Substitutions in a nanobody against an Arthrobacter DUF1876 protein

The target is a DUF1876 domain-containing protein from Arthrobacter: MPYRSKKLLEQWVSEFIATSDDSPSGIEVLRHDGGAGADTGLVVMRMTDLPSDVYLYPAGPGDPNWEVNFGPRERDLTMSAAKLRNLAKELTQAAALCEFLEAKSAHHTPGSGHMTAP

The starting nanobody, numbered sequentially along its chain, is: QVQLVESGGGLVQPGGSLRLSCAASGSSSIILGQGWYRQAPGKQRELVAHISIGGSTYYADSVKGRFTISRDNAKNTVYLQMNSLKPEDTAVYYCNERYIEYSGSGPRPALLSDSWGQGTQVTVSS

Structure prediction before any mutation:
Amino acid sequence: MPYRSKKLLEQWVSEFIATSDDSPSGIEVLRHDGGAGADTGLVVMRMTDLPSDVYLYPAGPGDPNWEVNFGPRERDLTMSAAKLRNLAKELTQAAALCEFLEAKSAHHTPGSGHMTAP
Amino acid sequence: QVQLVESGGGLVQPGGSLRLSCAASGSSSIILGQGWYRQAPGKQRELVAHISIGGSTYYADSVKGRFTISRDNAKNTVYLQMNSLKPEDTAVYYCNERYIEYSGSGPRPALLSDSWGQGTQVTVSS
Repeated sequence: MPYRSKKLLEQWVSEFIATSDDSPSGIEVLRHDGGAGADTGLVVMRMTDLPSDVYLYPAGPGDPNWEVNFGPRERDLTMSAAKLRNLAKELTQAAALCEFLEAKSAHHTPGSGHMTAP
Repeated sequence: QVQLVESGGGLVQPGGSLRLSCAASGSSSIILGQGWYRQAPGKQRELVAHISIGGSTYYADSVKGRFTISRDNAKNTVYLQMNSLKPEDTAVYYCNERYIEYSGSGPRPALLSDSWGQGTQVTVSS
């Protein structure tokens, strides 16, 4: 039944930011507009040097594991070494956020989310 | 728009097996995974099994060891193999596809969304 709510994920993201010295500033939690079986865990991380954002979400409803998805690309990426170094830093931050969300999920009691019947 | 069509439901005796199929047609922008849910009379719809686009699987405790979810990407079809069926497995089973839905004019997602099939009845009774 209930999964991680948008409000709960916002609280977890806020905790990550507060406890991280080098956290990214462009983290947003989007709502799940699904019916029954909804999982409200879409976390978006804005990237400075990518043309699209990075999406973090549970591997499945109720699954404590998370996955990171890169949006589709229309064109090749071309960047300077300095921008590439910054991208590597941002990817490291995304991995840290993903690991944090997995840890919080592994210890979470189900029932914090909303399930909307069709 | 994705359309999901379930098949393979029916009446079976306790201890029997069924294999559900969910054929998908159309496309979504970013598909994150597919799953099976079920709803018994008077109860809320509950997750049975999920398979992510990356291949990771997740099962409800009540079906672990008895049910197996799998996907055939060439056929755009997700399966649920149900073994050792029990009367408490009686329900309407729904296929689900989870995806990111973009708003209007942009690459940025608006929300995490689901598509649902119409359901297939599974009845386990002697």

All structures and binding outcomes here are computed predictions, not measurements.

Problem: Does Arg98Gly make the binder less effective in the predictions?

Solution: Yes, less effective. Arg98, in the binder's CDR3 loop, rests against target Pro61, and the glycine variant cannot be placed reliably on the target. Losing the side chain probably removes that support and loosens the loop. The starting design stays.

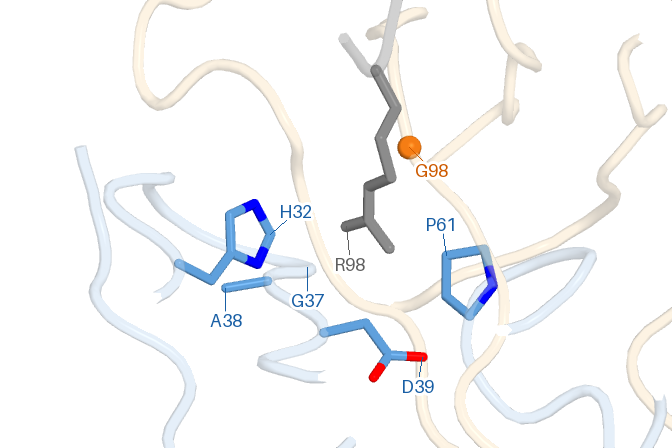
Arg98Gly near target His32, Asp39 and Pro61, with the old side chain gray, the new one orange and target residues blue. Throughout, dashed lines are the polar contacts of just the one model drawn; some don't hold up in repeat predictions, and the text doesn't count them.

Problem: Would Tyr58Asp/Pro107Gly strengthen the binder's modelled grip?

Solution: No, the pair weakens it and is dropped. Tyr58 in CDR2 lies against target Asp63 and Pro64, while Pro107 in CDR3 only grazes target Tyr55. The variant has no dependable binding position. Aspartate may repel Asp63 and glycine may make CDR3 too flexible, but their effects cannot be separated.

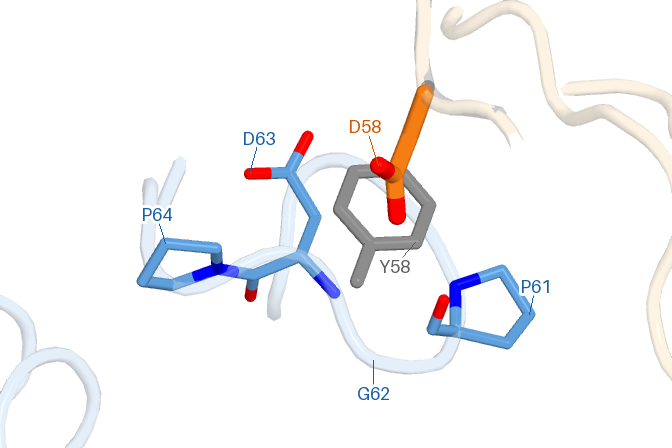
Tyr58Asp, overlaid on the earlier complex near target Pro61, Asp63 and Pro64.

Problem: Is Arg98Trp/Ala110Asp predicted to improve on the best design so far?

Solution: Yes, it is an improvement, and both substitutions carry forward. Where arginine met only target Pro61, Trp98 also reaches Pro58 and Gly60, plausibly because its broad ring suits a loop of prolines and glycine. CDR3 residue 110 skims target Leu30 before and after, and binder Leu112 loses a backbone hydrogen bond to target His32. The contacts point toward tryptophan, though neither change is tested alone here.

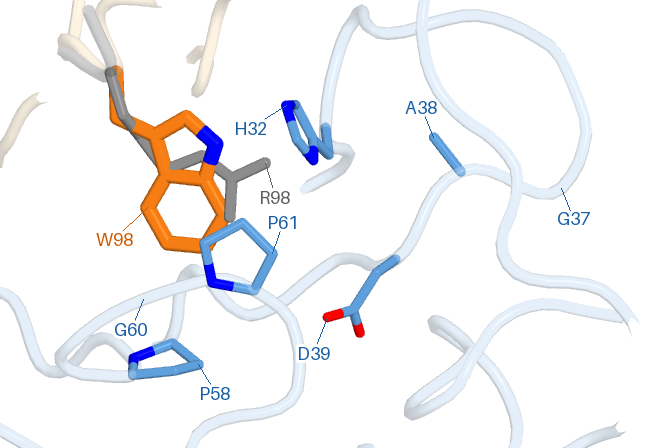
Arg98Trp beside target Pro58, Gly60 and Pro61.

Problem: Is Ser52Arg/Ser56Asp expected to make the binder less effective?

Solution: Yes, less effective, so both serines stay. Each of these CDR2 residues hydrogen-bonds to target Glu67, and the variant's placement is uncertain. Arginine could in principle pair with glutamate, but it may be too long for this spot, while aspartate would bring a like charge close.

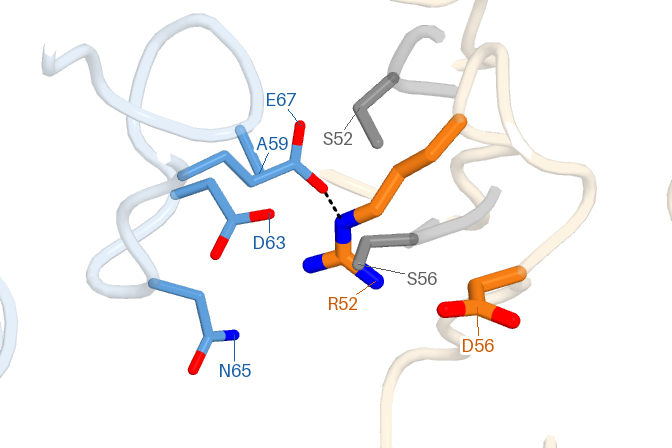
Ser52Arg/Ser56Asp near target Ala59, Asp63, Asn65 and Glu67.

Problem: Would Trp98Leu/Ile100Met tighten the predicted hold on the target?

Solution: No, the hold weakens, and neither is kept. Trp98 covers target Pro58, Gly60 and Pro61, and its CDR3 neighbor Ile100 sits against target Leu42 and Tyr55. No trustworthy complex emerges for the variant. Both replacements are hydrophobic, which suggests that size or shape also matters at one or both sites.

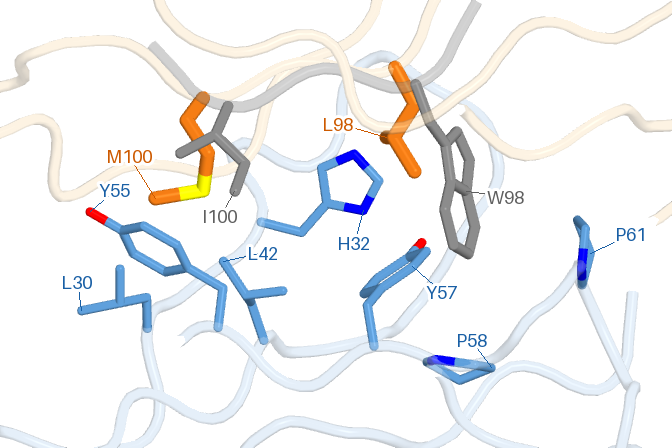
Trp98Leu/Ile100Met among target Leu42, Tyr55, Pro58 and Pro61.

Problem: Do the predictions put Asp110Met/Leu111Tyr ahead of the best design so far?

Solution: No, it is a large step backward and is discarded. In CDR3, Asp110 hardly meets target Leu30, whereas Leu111 leans on target Arg31 and Asp33. The variant settles into no clear position, so its contacts cannot show whether the lost charge or the bulkier ring is responsible.

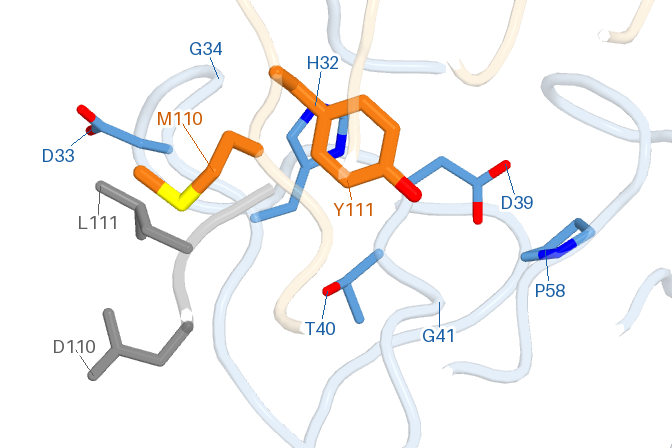
Asp110Met/Leu111Tyr, overlaid on the earlier complex near target His32, Asp33 and Gly34.

Problem: Does Leu32His/Thr57Ala reduce the binder's predicted effectiveness?

Solution: Yes, it does, and the pair is set aside. Leu32 in CDR1 touches target Tyr57, while Thr57 in CDR2 has no lasting contact. The new contacts cannot be read with confidence, but polar histidine may be a poorer partner for the tyrosine ring.

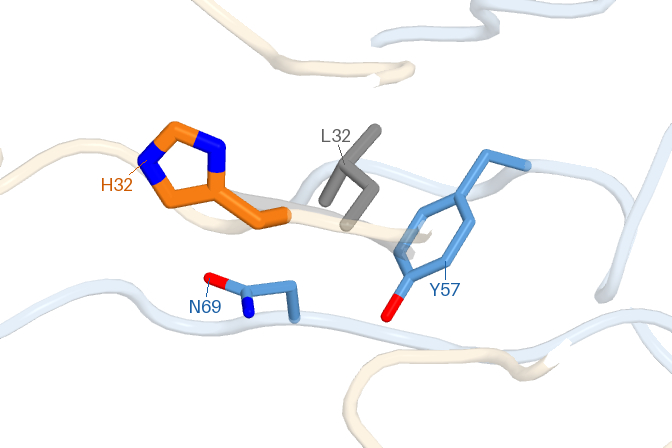
Leu32His, overlaid on the earlier complex beside target Tyr57 and Asn69.

Problem: Would Leu32Phe strengthen the computed grip?

Solution: Yes, predicted binding strengthens, and Phe32 is kept. Leucine reached only target Tyr57, but phenylalanine spans Leu42, Tyr55, Tyr57 and Asn69 on the target's strands. A flat, nonpolar ring seems well matched to this tyrosine-rich surface. Elsewhere, binder Ile53 meets target Tyr57, the backbone of binder Gly54 hydrogen-bonds to target Glu67, and binder Arg108 shifts its packing from target Asp53 to Tyr55. Binder Trp98 lets go of target Pro58.

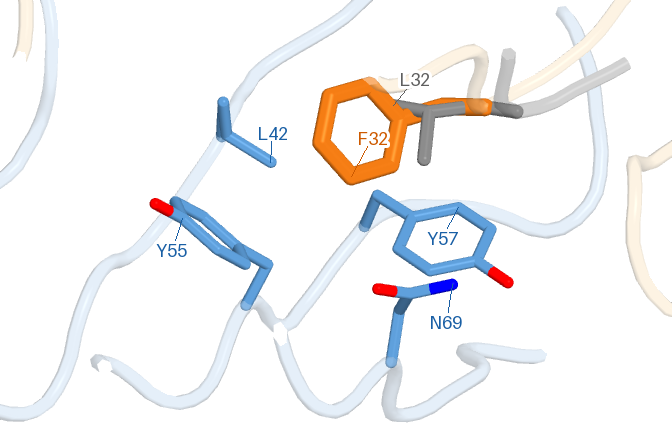
Leu32Phe with target Leu42, Tyr55, Tyr57 and Asn69.

Problem: Is Asp110Ala predicted to be an improvement on the best design so far?

Solution: No, it is a major setback, and Asp110 stays. In the Phe32 design, this aspartate forms a salt bridge and a backbone-to-backbone hydrogen bond with target Arg31. With alanine, the binder has no reliable placement. Alanine still has the backbone groups, so the missing negative charge is the likelier cause.

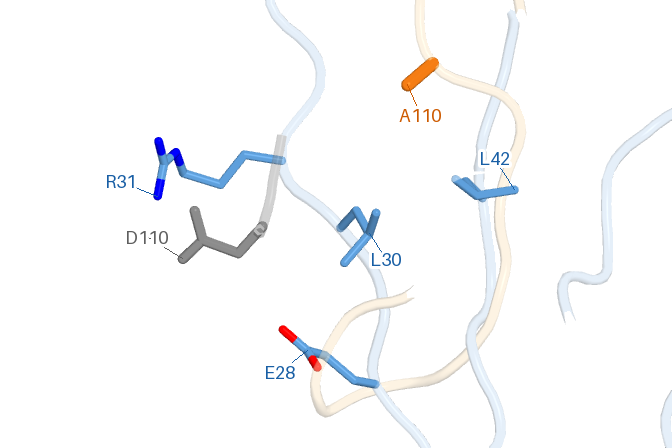
Asp110Ala, overlaid on the earlier complex near target Glu28, Leu30 and Arg31.

Problem: Does Ile53Arg/Leu111Arg leave the modelled binder less effective?

Solution: No, more effective, and both are adopted. Arg111 still lies along target Arg31 and Asp33, gives up leucine's contact with His32, and adds a salt bridge to Asp33. CDR2 residue 53 touches target Tyr57 either way. Binder Trp98 trades target Gly60 for Tyr57, while binder Phe32 and Ser56 lose their respective links to target Asn69 and Glu67. The new charge pair is a plausible reason for the gain, although Arg53 may contribute.

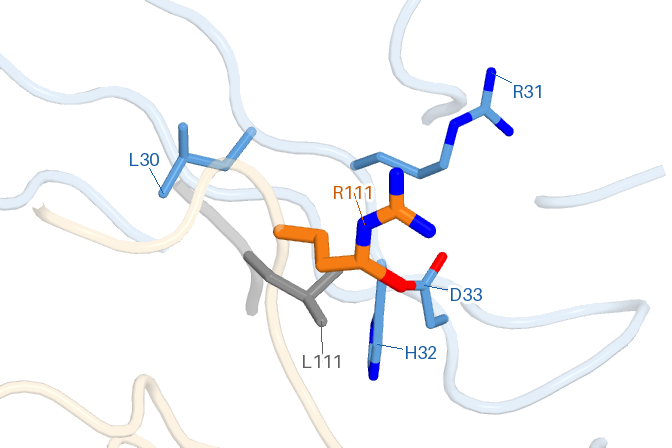
Leu111Arg beside target Arg31, His32 and Asp33.

Problem: Would Arg108Tyr/Leu112Arg be expected to strengthen binding?

Solution: No, the predicted grip weakens greatly, and the pair is rejected. In CDR3, Arg108 forms salt bridges with target Glu28 and Asp53 and rests on Val44 and Tyr55, despite the like charge of target Arg46 nearby. Tyrosine merely brushes target Leu30. Leu112 nestles against target His32 and Leu42 and pairs its backbone with those of Arg31 and Asp33, whereas arginine holds no steady contact. Binder Arg111 also loses its salt bridge. Either substitution could have unseated this stretch of the loop.

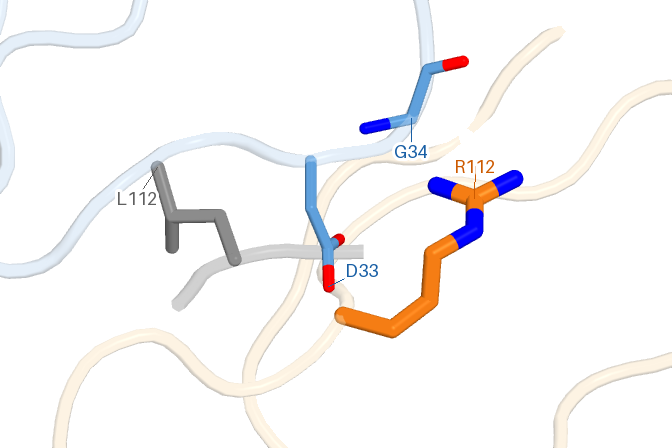
Leu112Arg near target Asp33 and Gly34, with the earlier binder overlaid on the new complex.

Problem: Is Gly33Ile/Ser113Ala predicted to outdo the best design so far?

Solution: Yes, it improves on it, and both carry forward. Gly33 in CDR1 had no stable contact, but isoleucine reaches target Tyr57, Ala59 and Gly60, apparently filling unused space with a nonpolar side chain. CDR3 residue 113 only shifts a faint touch from target His32 to Asp33. Binder Phe32 regains target Asn69, and binder Trp98 picks up target Asp39 and Pro61, while binder Leu47, His50 and Arg53 give up contacts. Ile33 looks the likelier contributor, but it is not tested alone.

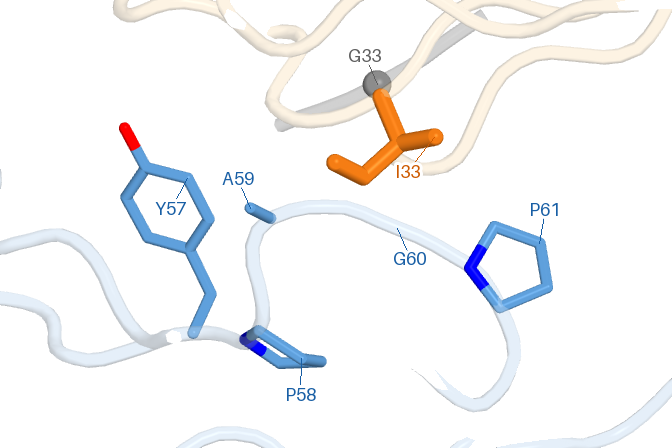
Gly33Ile with target Tyr57, Ala59 and Gly60.

Problem: Does Phe32Ala/Leu112Arg make predicted binding less effective?

Solution: Yes, far less effective, so neither is kept. Alanine removes the ring that covers target Leu42, Tyr55, Tyr57 and Asn69. Arginine puts a charge where Leu112 meets target His32 and Leu42, beside the backbone pairing. The variant cannot be positioned with any certainty, and both changes may contribute.

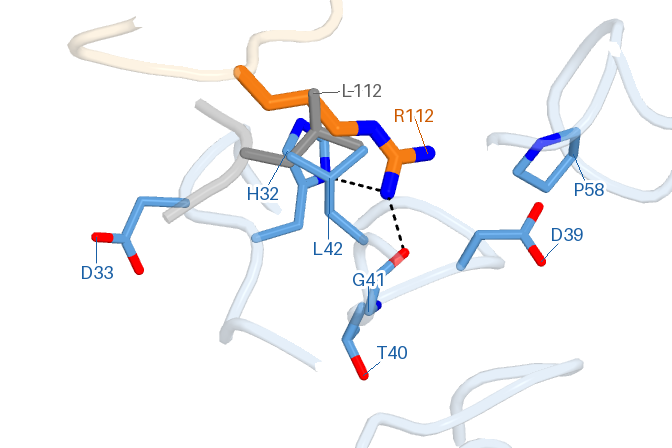
Leu112Arg among target His32, Asp33, Asp39 and Leu42.

Problem: Would Phe32Leu/Asp110Ala firm up the modelled grip?

Solution: No, the pair weakens it and is dropped. Leucine keeps target Tyr57 but loses Leu42, Tyr55 and Asn69, in line with its earlier disadvantage against phenylalanine. Residue 110 now makes only glancing contact in either form, so its salt bridge is not a constant feature. Binder Tyr102 leaves target Pro72, and new contacts from binder His50, Trp98 and Ile100 evidently do not compensate.

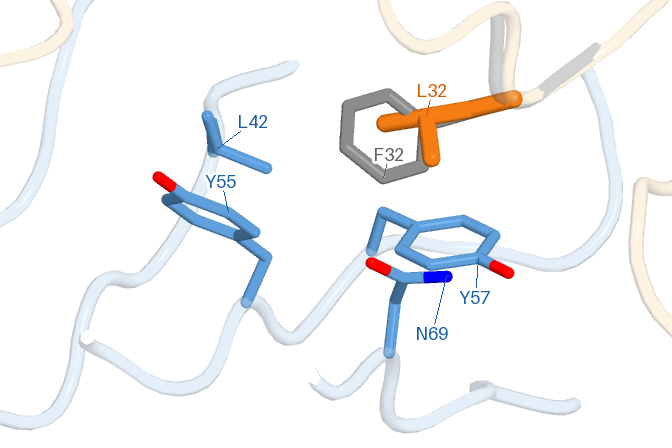
Phe32Leu beside target Leu42, Tyr55, Tyr57 and Asn69.

Problem: Is Phe32Trp/Asp110Tyr predicted to improve on the best design so far?

Solution: No, it is a long step backward and is not adopted. Tryptophan retains target Tyr55, Tyr57 and Asn69 but loses Leu42, and binder Tyr102 again leaves target Pro72. Tyr110, however, hydrogen-bonds to and lies against target Arg31, which aspartate only grazed, and binder His50, Ile100 and Pro109 gain contacts. Tryptophan may be oversized, but the contacts do not explain so large a drop.

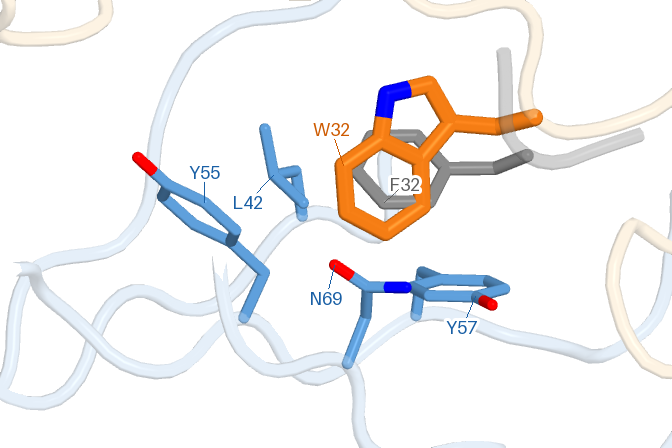
Phe32Trp beside target Leu42, Tyr55, Tyr57 and Asn69.

The best design overall carries Leu32Phe/Gly33Ile/Ile53Arg/Arg98Trp/Ala110Asp/Leu111Arg/Ser113Ala. It is predicted to be far better than the start, with a confidently modelled interface. Its sequence is: QVQLVESGGGLVQPGGSLRLSCAASGSSSIIFIQGWYRQAPGKQRELVAHISRGGSTYYADSVKGRFTISRDNAKNTVYLQMNSLKPEDTAVYYCNEWYIEYSGSGPRPDRLADSWGQGTQVTVSS

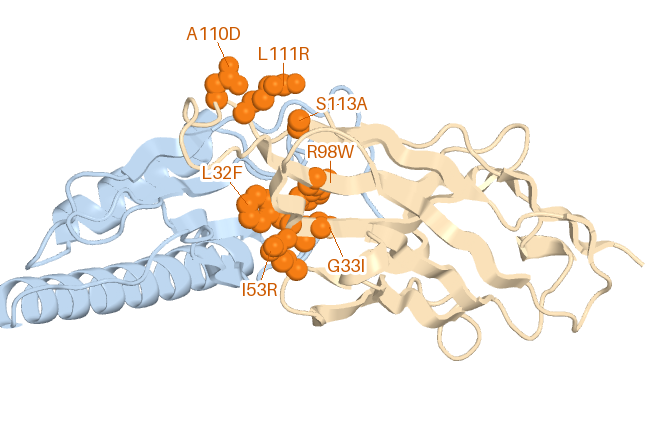
The whole final complex, with the target pale blue, the binder pale orange and the side chains that differ from the start as orange spheres.

Against this target, the predictions favor nonpolar side chains of fitting size over the strands around target Tyr55 and Tyr57 and the loop through Pro61. Phenylalanine at binder position 32 has the clearest support: it beats leucine directly, and paired substitutions containing histidine, alanine or tryptophan there all fare worse. Binder Ile33 and Trp98, each introduced with a partner, extend this surface alongside Ile100.

Around target Arg31 to Asp33, the predictions favor aspartate at binder position 110, arginine at 111 to pair with target Asp33, and leucine at 112, where the two backbones hydrogen-bond. They also favor keeping binder Arg108 near target Asp53 and the small hydroxyl side chain of binder Ser52 near target Glu67. They argue against glycine at binder position 98 and alanine at 110 and, on the evidence of paired substitutions only, against charged residues at 52, 56, 58 and 112.